What makes a better minibinder for a phage aminoacyl-tRNA hydrolase

The target is aminoacyl-tRNA hydrolase from unclassified Vequintavirinae.

Target sequence: MKLRAYALVNQYIAGIHAGIQTAHALMELSAKYDLRDCFDGDDAAMFYDWRREDKTLIVLNGGYQQRIYEAMELWSKSVFPYAHFCEEQDALNGALTAAVIILPEYVYDRANHITSEDGSSLYHMPDGLETGNDVVELNYIERQISESLGKFRLKGE

Starting binder: MSESMFELVESPEGQKKLRKIFGVKKGPINEADLQSRVKYAAEKRGVSVSKVKKMSPEEIIEFLKQ

The predicted pose of the binder on its target:
């Protein structure tokens, strides 16, 4: 299953600094999981698999810190790995500059979501016949995260 | 949806076992959490999600630990 990291960067942060703040948030995510005894099947597995395999990173304009905090509140209701970074107190008064989450394809690939007749949100896995998982259903939290992503634009565009 | 998945999230014994798997998430593990984890683990191992949902509670825990 493909994985991507999505970063929400504070609108105040411009140019190369968006990449720098995203890197800080990824380091916070790494610190959150690297000091644990993790096994396959652990909730950290998506972070480790992303870090080892896909490494794909999408950087979005997150608006200001309140909007990013609202997104993280939603993320906190999921099992998807996430973290954030705040600047030091004397730099931006401790403001949140970036947040990052690791998402699987069936959540982030919004163009291929289908609403069934009973209102369920479905995703058709591209290689699902080979794995036996050709259709997966998004639960309520996964749908909210996917819809939330659609509200943000790429940083610098 | 799965009776086994529901039993796991609704029992104190099930919660204790799930906490070992969901070590980073704070608070009780709900059915949505378990659903997300099962979908990821099933796809990663090339196993049908439907097959996992038919497993016993103990079998689901062992499946997730792999």
């Amino acid at each position: 299953m493909k994985l991507r990291a999505y970063a929400l960067v504070n609108q105040y942060i411009a140019g190369i600094h968006a990449g720098i703040q995203t890197a800080h948030a990824l380091m916070e995510l790494s610190a959150k999981y690297d000091l644990r005894d993790c096994f396959d099947g652990d909730d950290a597995a998506m972070f480790y698999d992303w870090r080892r395999e896909d490494k794909t990173l999408i950087v979005l304009n997150g608006g200001y810190q309140q909007r990013i905090y609202e997104a993280m509140e939603l993320w906190s209701k999921s099992v998807f790995p996430y973290a954030h970074f705040c600047e030091e107190q004397d730099a931006l008064n401790g403001a949140l500059t970036a947040a990052v989450i690791i998402l699987p394809e069936y959540v982030y690939d919004r163009a291929n979501h289908i609403t069934s007749e009973d209102g369920s949100s479905l995703y058709h896995m591209p290689d699902g016949l080979e794995t036996g998982n050709d259709v997966v259903e998004l639960n309520y939290i996964e749908r909210q995260i996917s819809e939330s992503l659609g509200k943000f634009r790429l940083k610098g565009e | 949806m799965s009776e086994s998945m529901f039993e796991l999230v609704e029992s104190p014994e099930g919660q204790k076992k799930l906490r070992k798997i969901f070590g980073v998430k704070k608070g009780p593990i709900n059915e949505a959490d378990l659903q997300s984890r099962v979908k990821y683990a099933a796809e990663k191992r090339g196993v049908s999600v439907s097959k996992v949902k038919k497993m016993s509670p103990e079998e689901i825990i062992e499946f997730l630990k792999q």

All structures and binding changes here are computed predictions, not measurements.

1. How does S36H/R37N/V47T affect the starting design, our first incumbent? The variant is predicted to bind far worse. In the incumbent, binder Ser36 hydrogen-bonds to target Asn139 and Glu142, Arg37 grazes target Asp42 and Asp43, and Val47 makes a backbone hydrogen bond to target Asn133. Histidine may be too bulky to replace serine, but the variant has no reliable docked structure, and no mutation can be singled out.

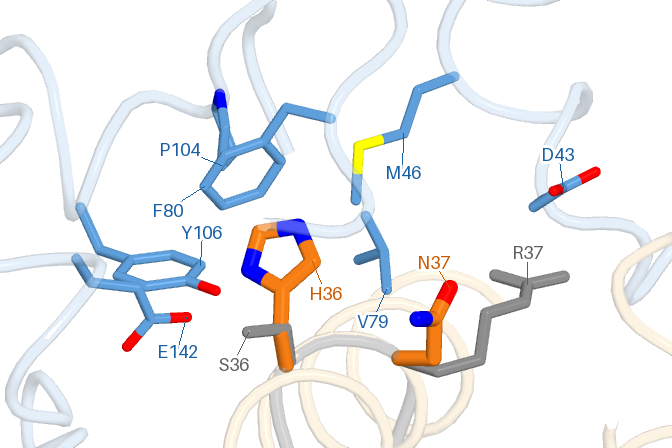
S36H and R37N overlaid on the earlier pose near target Asp43, Val79 and Glu142, with old side chains gray, new ones orange and target residues blue. Throughout, dashed lines are the polar contacts of just the one model drawn; the text follows the consensus of the predictions, so the two can differ.

2. What does Q35R do? It underperforms badly in silico. Gln35, in the binder's third helix, only brushes target Asn139. Arginine is longer and charged, but so light a contact does not explain why the model can no longer place the binder with confidence.

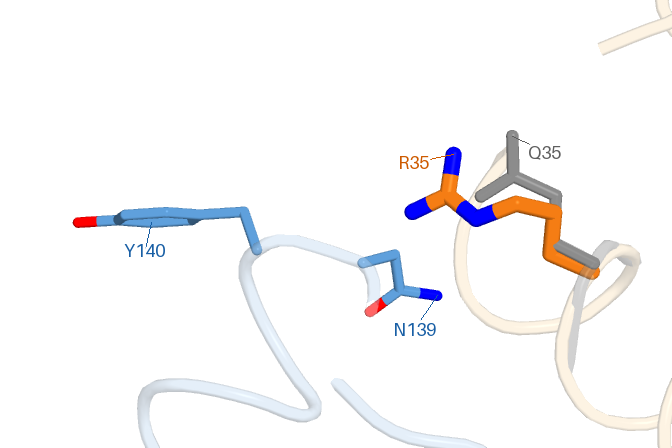
Q35R overlaid on the earlier pose beside target Asn139 and Tyr140.

3. How does I21T/S36L/K65L fare? It is predicted to bind much worse. Binder Ile21 and Lys65 have no lasting target contact, while leucine at 36 cannot make serine's side-chain hydrogen bonds. That loss is a plausible cause, though the docking is uncertain and the other mutations could disturb the binder's fold.

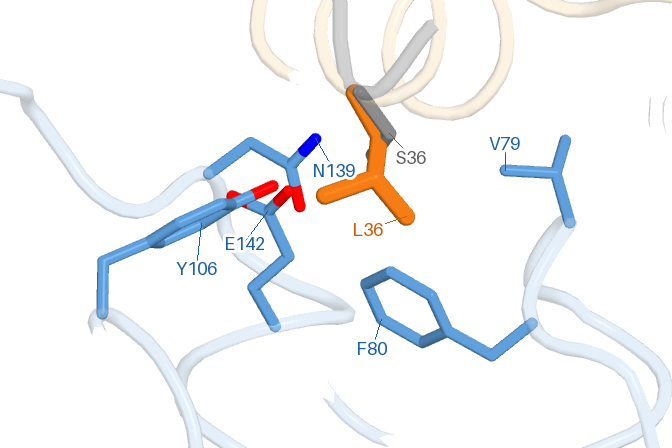
S36L overlaid on the earlier pose among target Val79, Phe80, Asn139 and Glu142.

4. What about I21V alone? This variant underperforms in silico. Position 21, in the binder's second helix, goes from no persistent contact to grazing target Asp43. Binder Ser36 gains a backbone hydrogen bond to target Tyr106, but binder Glu43 now lies near the like-charged target Glu105. The smaller side chain may act indirectly, by changing how the binder packs.

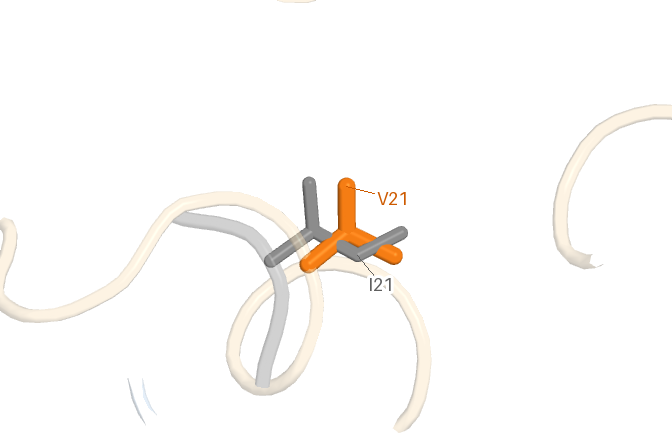
I21V, with the old binder overlaid on the new pose and no target residue near enough to draw.

5. What follows from D33E/A42D/V49H? Binding is predicted to be far worse, with no dependable pose. In the incumbent, binder Asp33 rests against target Val79, Ala42 skims target Asn133, and Val49 makes a backbone hydrogen bond to that same asparagine. Added bulk or charge could upset either patch.

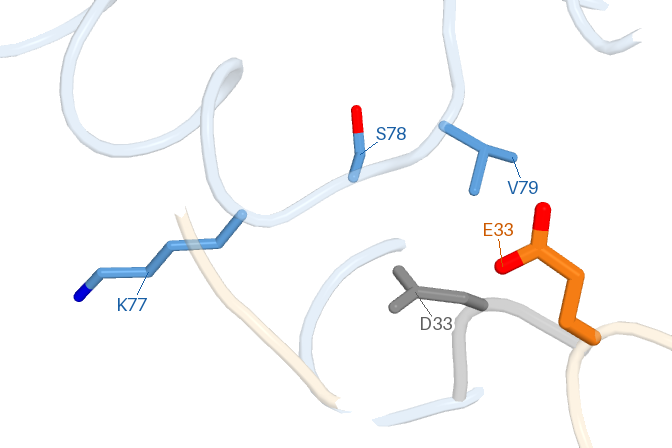
D33E overlaid on the earlier pose by target Lys77, Ser78 and Val79.

6. How does K25Q/A42L/V49A compare? It too underperforms heavily in silico. The binder loses the charge of Lys25, which lies lightly against target residues 76 to 78, and again changes two residues beside target Asn133. That neighborhood may be sensitive, but without a credible complex the cause stays open.

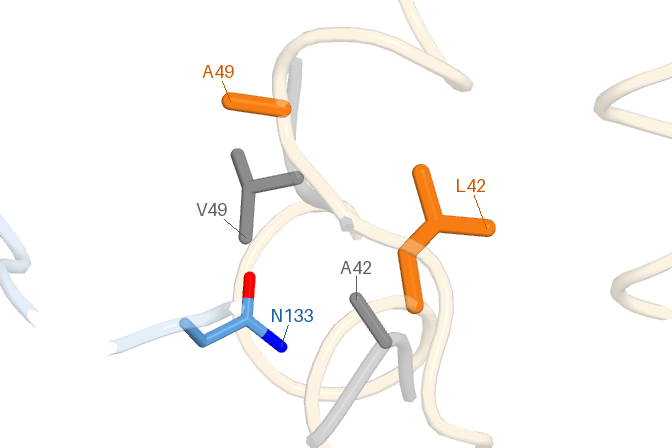
V49A and A42L overlaid on the earlier pose around target Asn133.

7. What happens with K25P? The variant is predicted to bind far worse and finds no settled position. Binder Lys25 makes only glancing contact with target Ser76, Lys77 and Ser78, which hardly explains this. Proline restricts the backbone and may reshape the binder's loop.

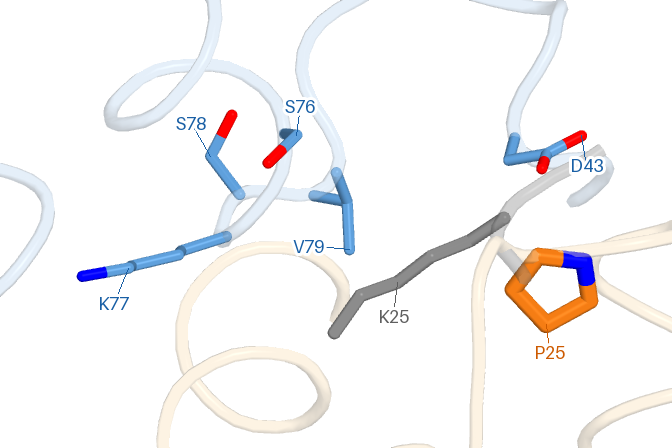
K25P overlaid on the earlier pose near target Ser76, Lys77 and Ser78.

8. Where does D33Q/K39G/K65F land? It underperforms by a wide margin in silico, with no trustworthy docking. Binder Lys39 normally lies against target Tyr106, hydrogen-bonds to the Glu137 backbone and forms a salt bridge with Glu142. Glycine has no side chain for these jobs and tends to weaken helices, making it the leading suspect, though it is not tested alone.

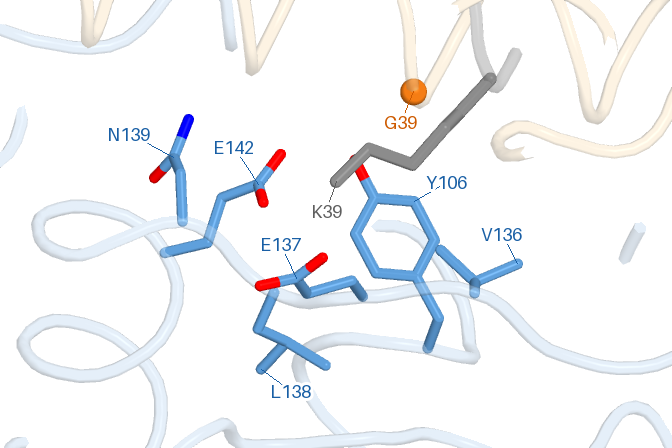
K39G with target Tyr106, Glu137 and Glu142.

9. What is the effect of V24D/R37H/A42Q? It is predicted to bind much worse, and its placement is unresolved. Binder Val24 sits against target Asp43, so an aspartate there would bring like charges together. Replacing binder Arg37 also removes a positive charge near that acidic patch. Either could contribute, as could the larger residue at 42.

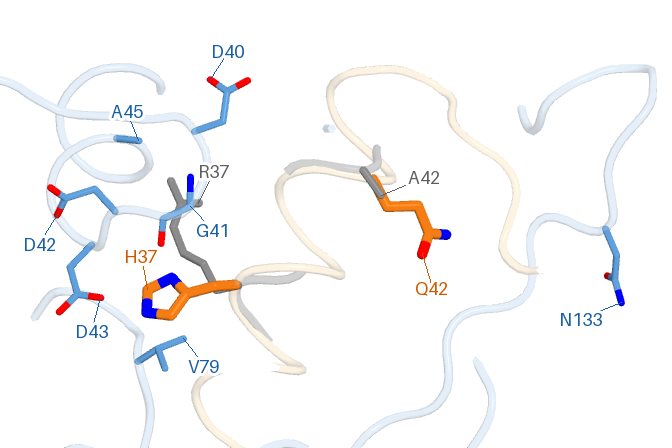
R37H and A42Q with target Asp42, Asp43 and Asn133.

10. And I21F/A32E/K44Y? The variant underperforms severely in silico and yields no convincing complex. Tyrosine cannot keep the salt bridge from binder Lys44 to target Asp49. Binder Ala32, which makes a backbone hydrogen bond to target Asn139, gains bulk and charge, and position 21 grows too. Their effects cannot be separated.

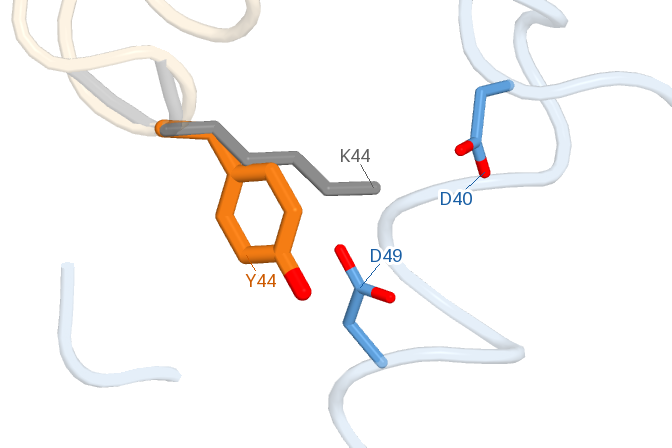
K44Y overlaid on the earlier pose near target Asp40 and Asp49.

11. What comes of K25Q/S36N/K39F? Far worse binding is predicted, again without a firm pose. Binder Ser36 and Lys39 both engage target Glu142 in the incumbent. Phenylalanine cannot form the salt bridge, and asparagine has a different reach from serine, so this polar cluster probably suffers.

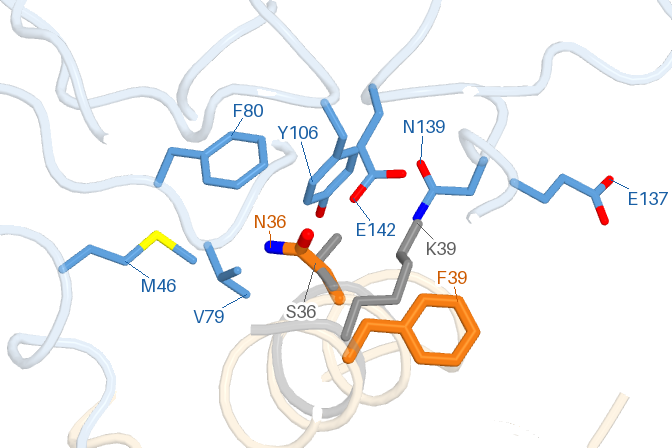
K39F and S36N overlaid on the earlier pose near target Tyr106, Asn139 and Glu142.

12. What does E43L do? It outperforms by a large margin in silico and becomes the incumbent. Glu43, in the binder's third helix, lies against target Met1, Met125 and Thr131 and hydrogen-bonds to Thr131 and Asn133. Leucine gives up those bonds, keeps both methionine contacts, and packs against target Tyr106, Asn133 and Val136. Binder Ser48 also gains a backbone-to-backbone hydrogen bond with target Thr131 and contact with Gly132. The pocket is largely nonpolar, so burying leucine probably costs less than burying a charge.

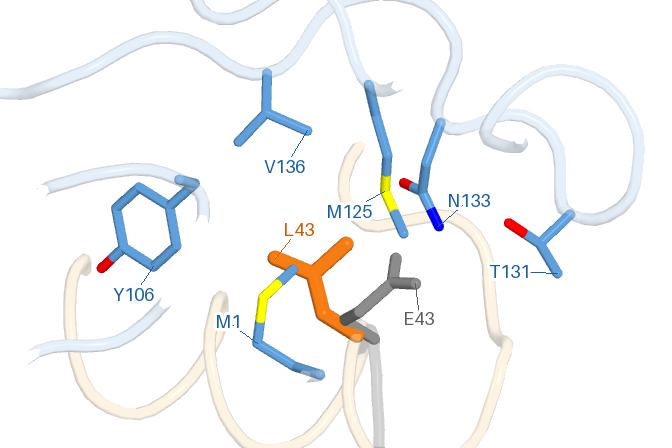
E43L among target Met1, Tyr106, Met125 and Val136.

13. How does S36Y fare on this background? It is predicted to bind far worse than the incumbent. Binder Tyr36 trades serine's hydrogen bonds to target Asn139 and Glu142 for one to Asp43, and packs against target Asp43, Val79 and Phe80. The binder shifts and makes some new contacts, but its Ala32 and Gln35 lose hydrogen bonds to target Asn139, and its Asp33 leaves target Val79. The ring seems too large for the original seating.

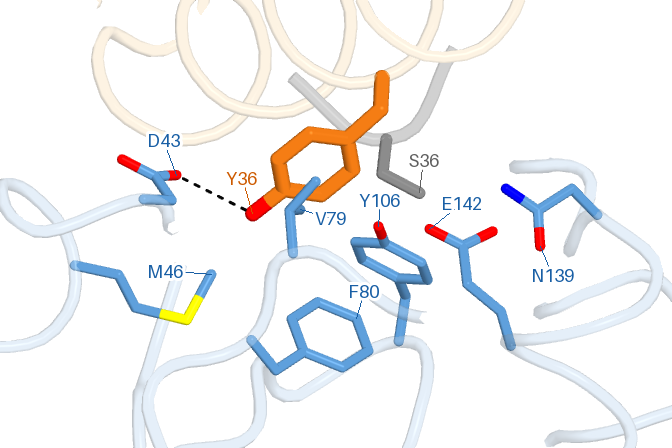
S36Y with target Asp43, Val79, Phe80, Asn139 and Glu142.

14. What about I21V/G23K/S36T? This variant underperforms sharply in silico. Binder Thr36 keeps the hydrogen bonds to target Asn139 and Glu142 and adds packing on Val79 and Phe80. However, the pose moves, binder positions 21 and 23 lose their faint contact with target Asp40, and binder Ser48 comes away from target Gly132. I21V is a suspect, having underperformed in silico on its own.

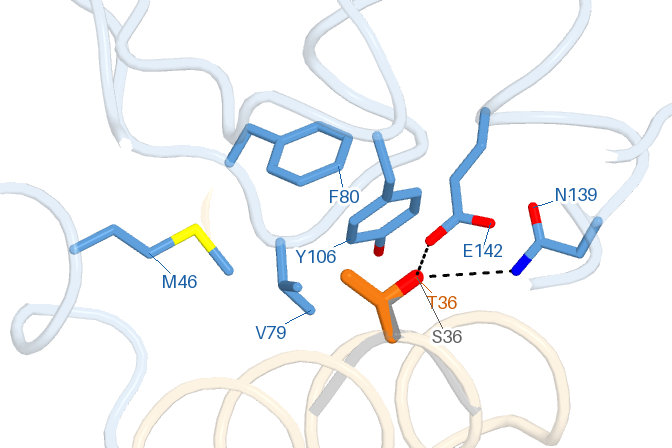
S36T with target Val79, Phe80, Asn139 and Glu142.

15. What does E7K change? It is predicted to bind about as well as the incumbent, which stays. Position 7, in the binder's first helix, has no stable target contact with either charge. A new backbone hydrogen bond between binder Phe22 and target Asp43 brings no clear benefit.

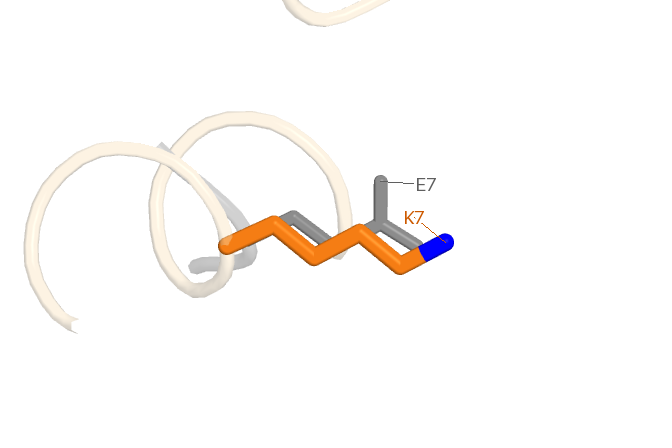
E7K, with no target residue near enough to draw.

16. How does K39T/Y40R/S48L compare? The variant is predicted to bind much worse, and the binder shifts. Binder Thr39 still touches target Tyr106 but loses lysine's links to Val136, Glu137 and Glu142. Binder Arg40 keeps target Met1 and Met46 and forms a salt bridge with Asp42, but gives up tyrosine's Leu3 contact and Asp49 hydrogen bond. Binder Leu48 touches target Asp134 instead of Thr131 and Gly132. The new contacts apparently cannot offset these combined losses.

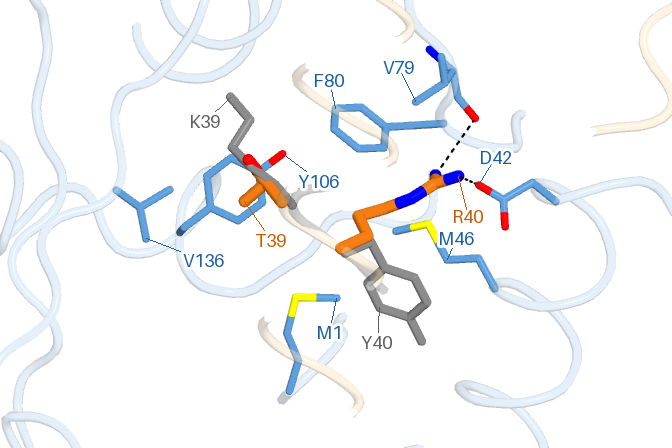
Y40R and K39T with target Met1, Asp42, Met46 and Tyr106.

17. What does V9L/G23K/S36T do? It outperforms the incumbent in silico and replaces it. Binder Thr36 again keeps serine's hydrogen bonds while packing on target Val79 and Phe80, as suits a hydroxyl paired with a methyl group. Binder Lys23 now rests on target Gly41, although Lys39 loses contact with target Val136. Binder position 9 stays clear of the target. Variant 14 shares G23K/S36T, so the difference lies in keeping Ile21, adding Leu9, or both. The contacts do not settle which, and no single mutation can claim the gain.

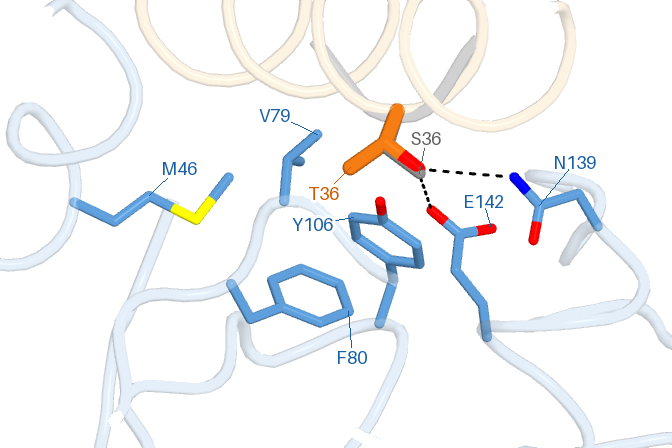
S36T beside target Val79, Phe80, Asn139 and Glu142.

The best design carries V9L/G23K/S36T/E43L. It has a confidently modelled interface and is predicted to bind far better than the start.

Final binder: MSESMFELLESPEGQKKLRKIFKVKKGPINEADLQTRVKYAALKRGVSVSKVKKMSPEEIIEFLKQ

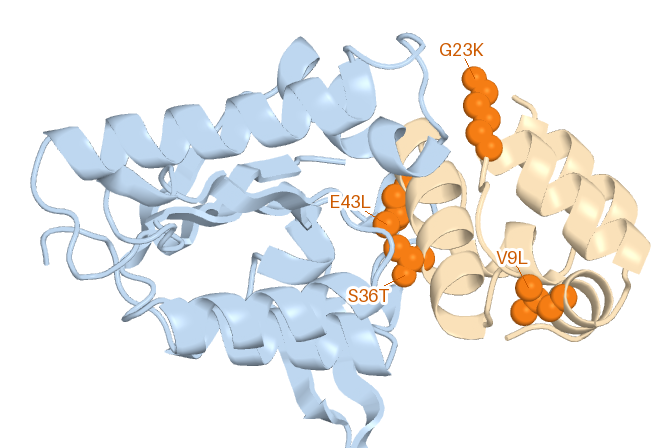
The final complex, with the target pale blue, the binder pale orange and the mutated side chains as orange spheres.

The predictions favor an interface carried by the binder's third helix and the residues just after it. The clearest preference is for a nonpolar side chain, leucine rather than glutamate, at binder position 43, against target Met1, Tyr106, Met125 and Val136. Position 36 suits a small hydroxyl residue, serine or threonine, that reaches target Asn139 and Glu142. Binder Lys39 and Lys44 pair with target Glu142 and Asp49, while binder Tyr40 supplies a ring for target Met1, Leu3 and Met46 and a hydrogen bond to Asp49. These three appear worth keeping, though each is changed only alongside other mutations. Binder residues 32 and 35 hold target Asn139, and the backbone of 47 to 49 meets target residues 131 to 133.

The predictions disfavor tyrosine at binder position 36, arginine at 35, proline at 25 and valine at 21. The last three show that a position with little target contact is not necessarily free to change.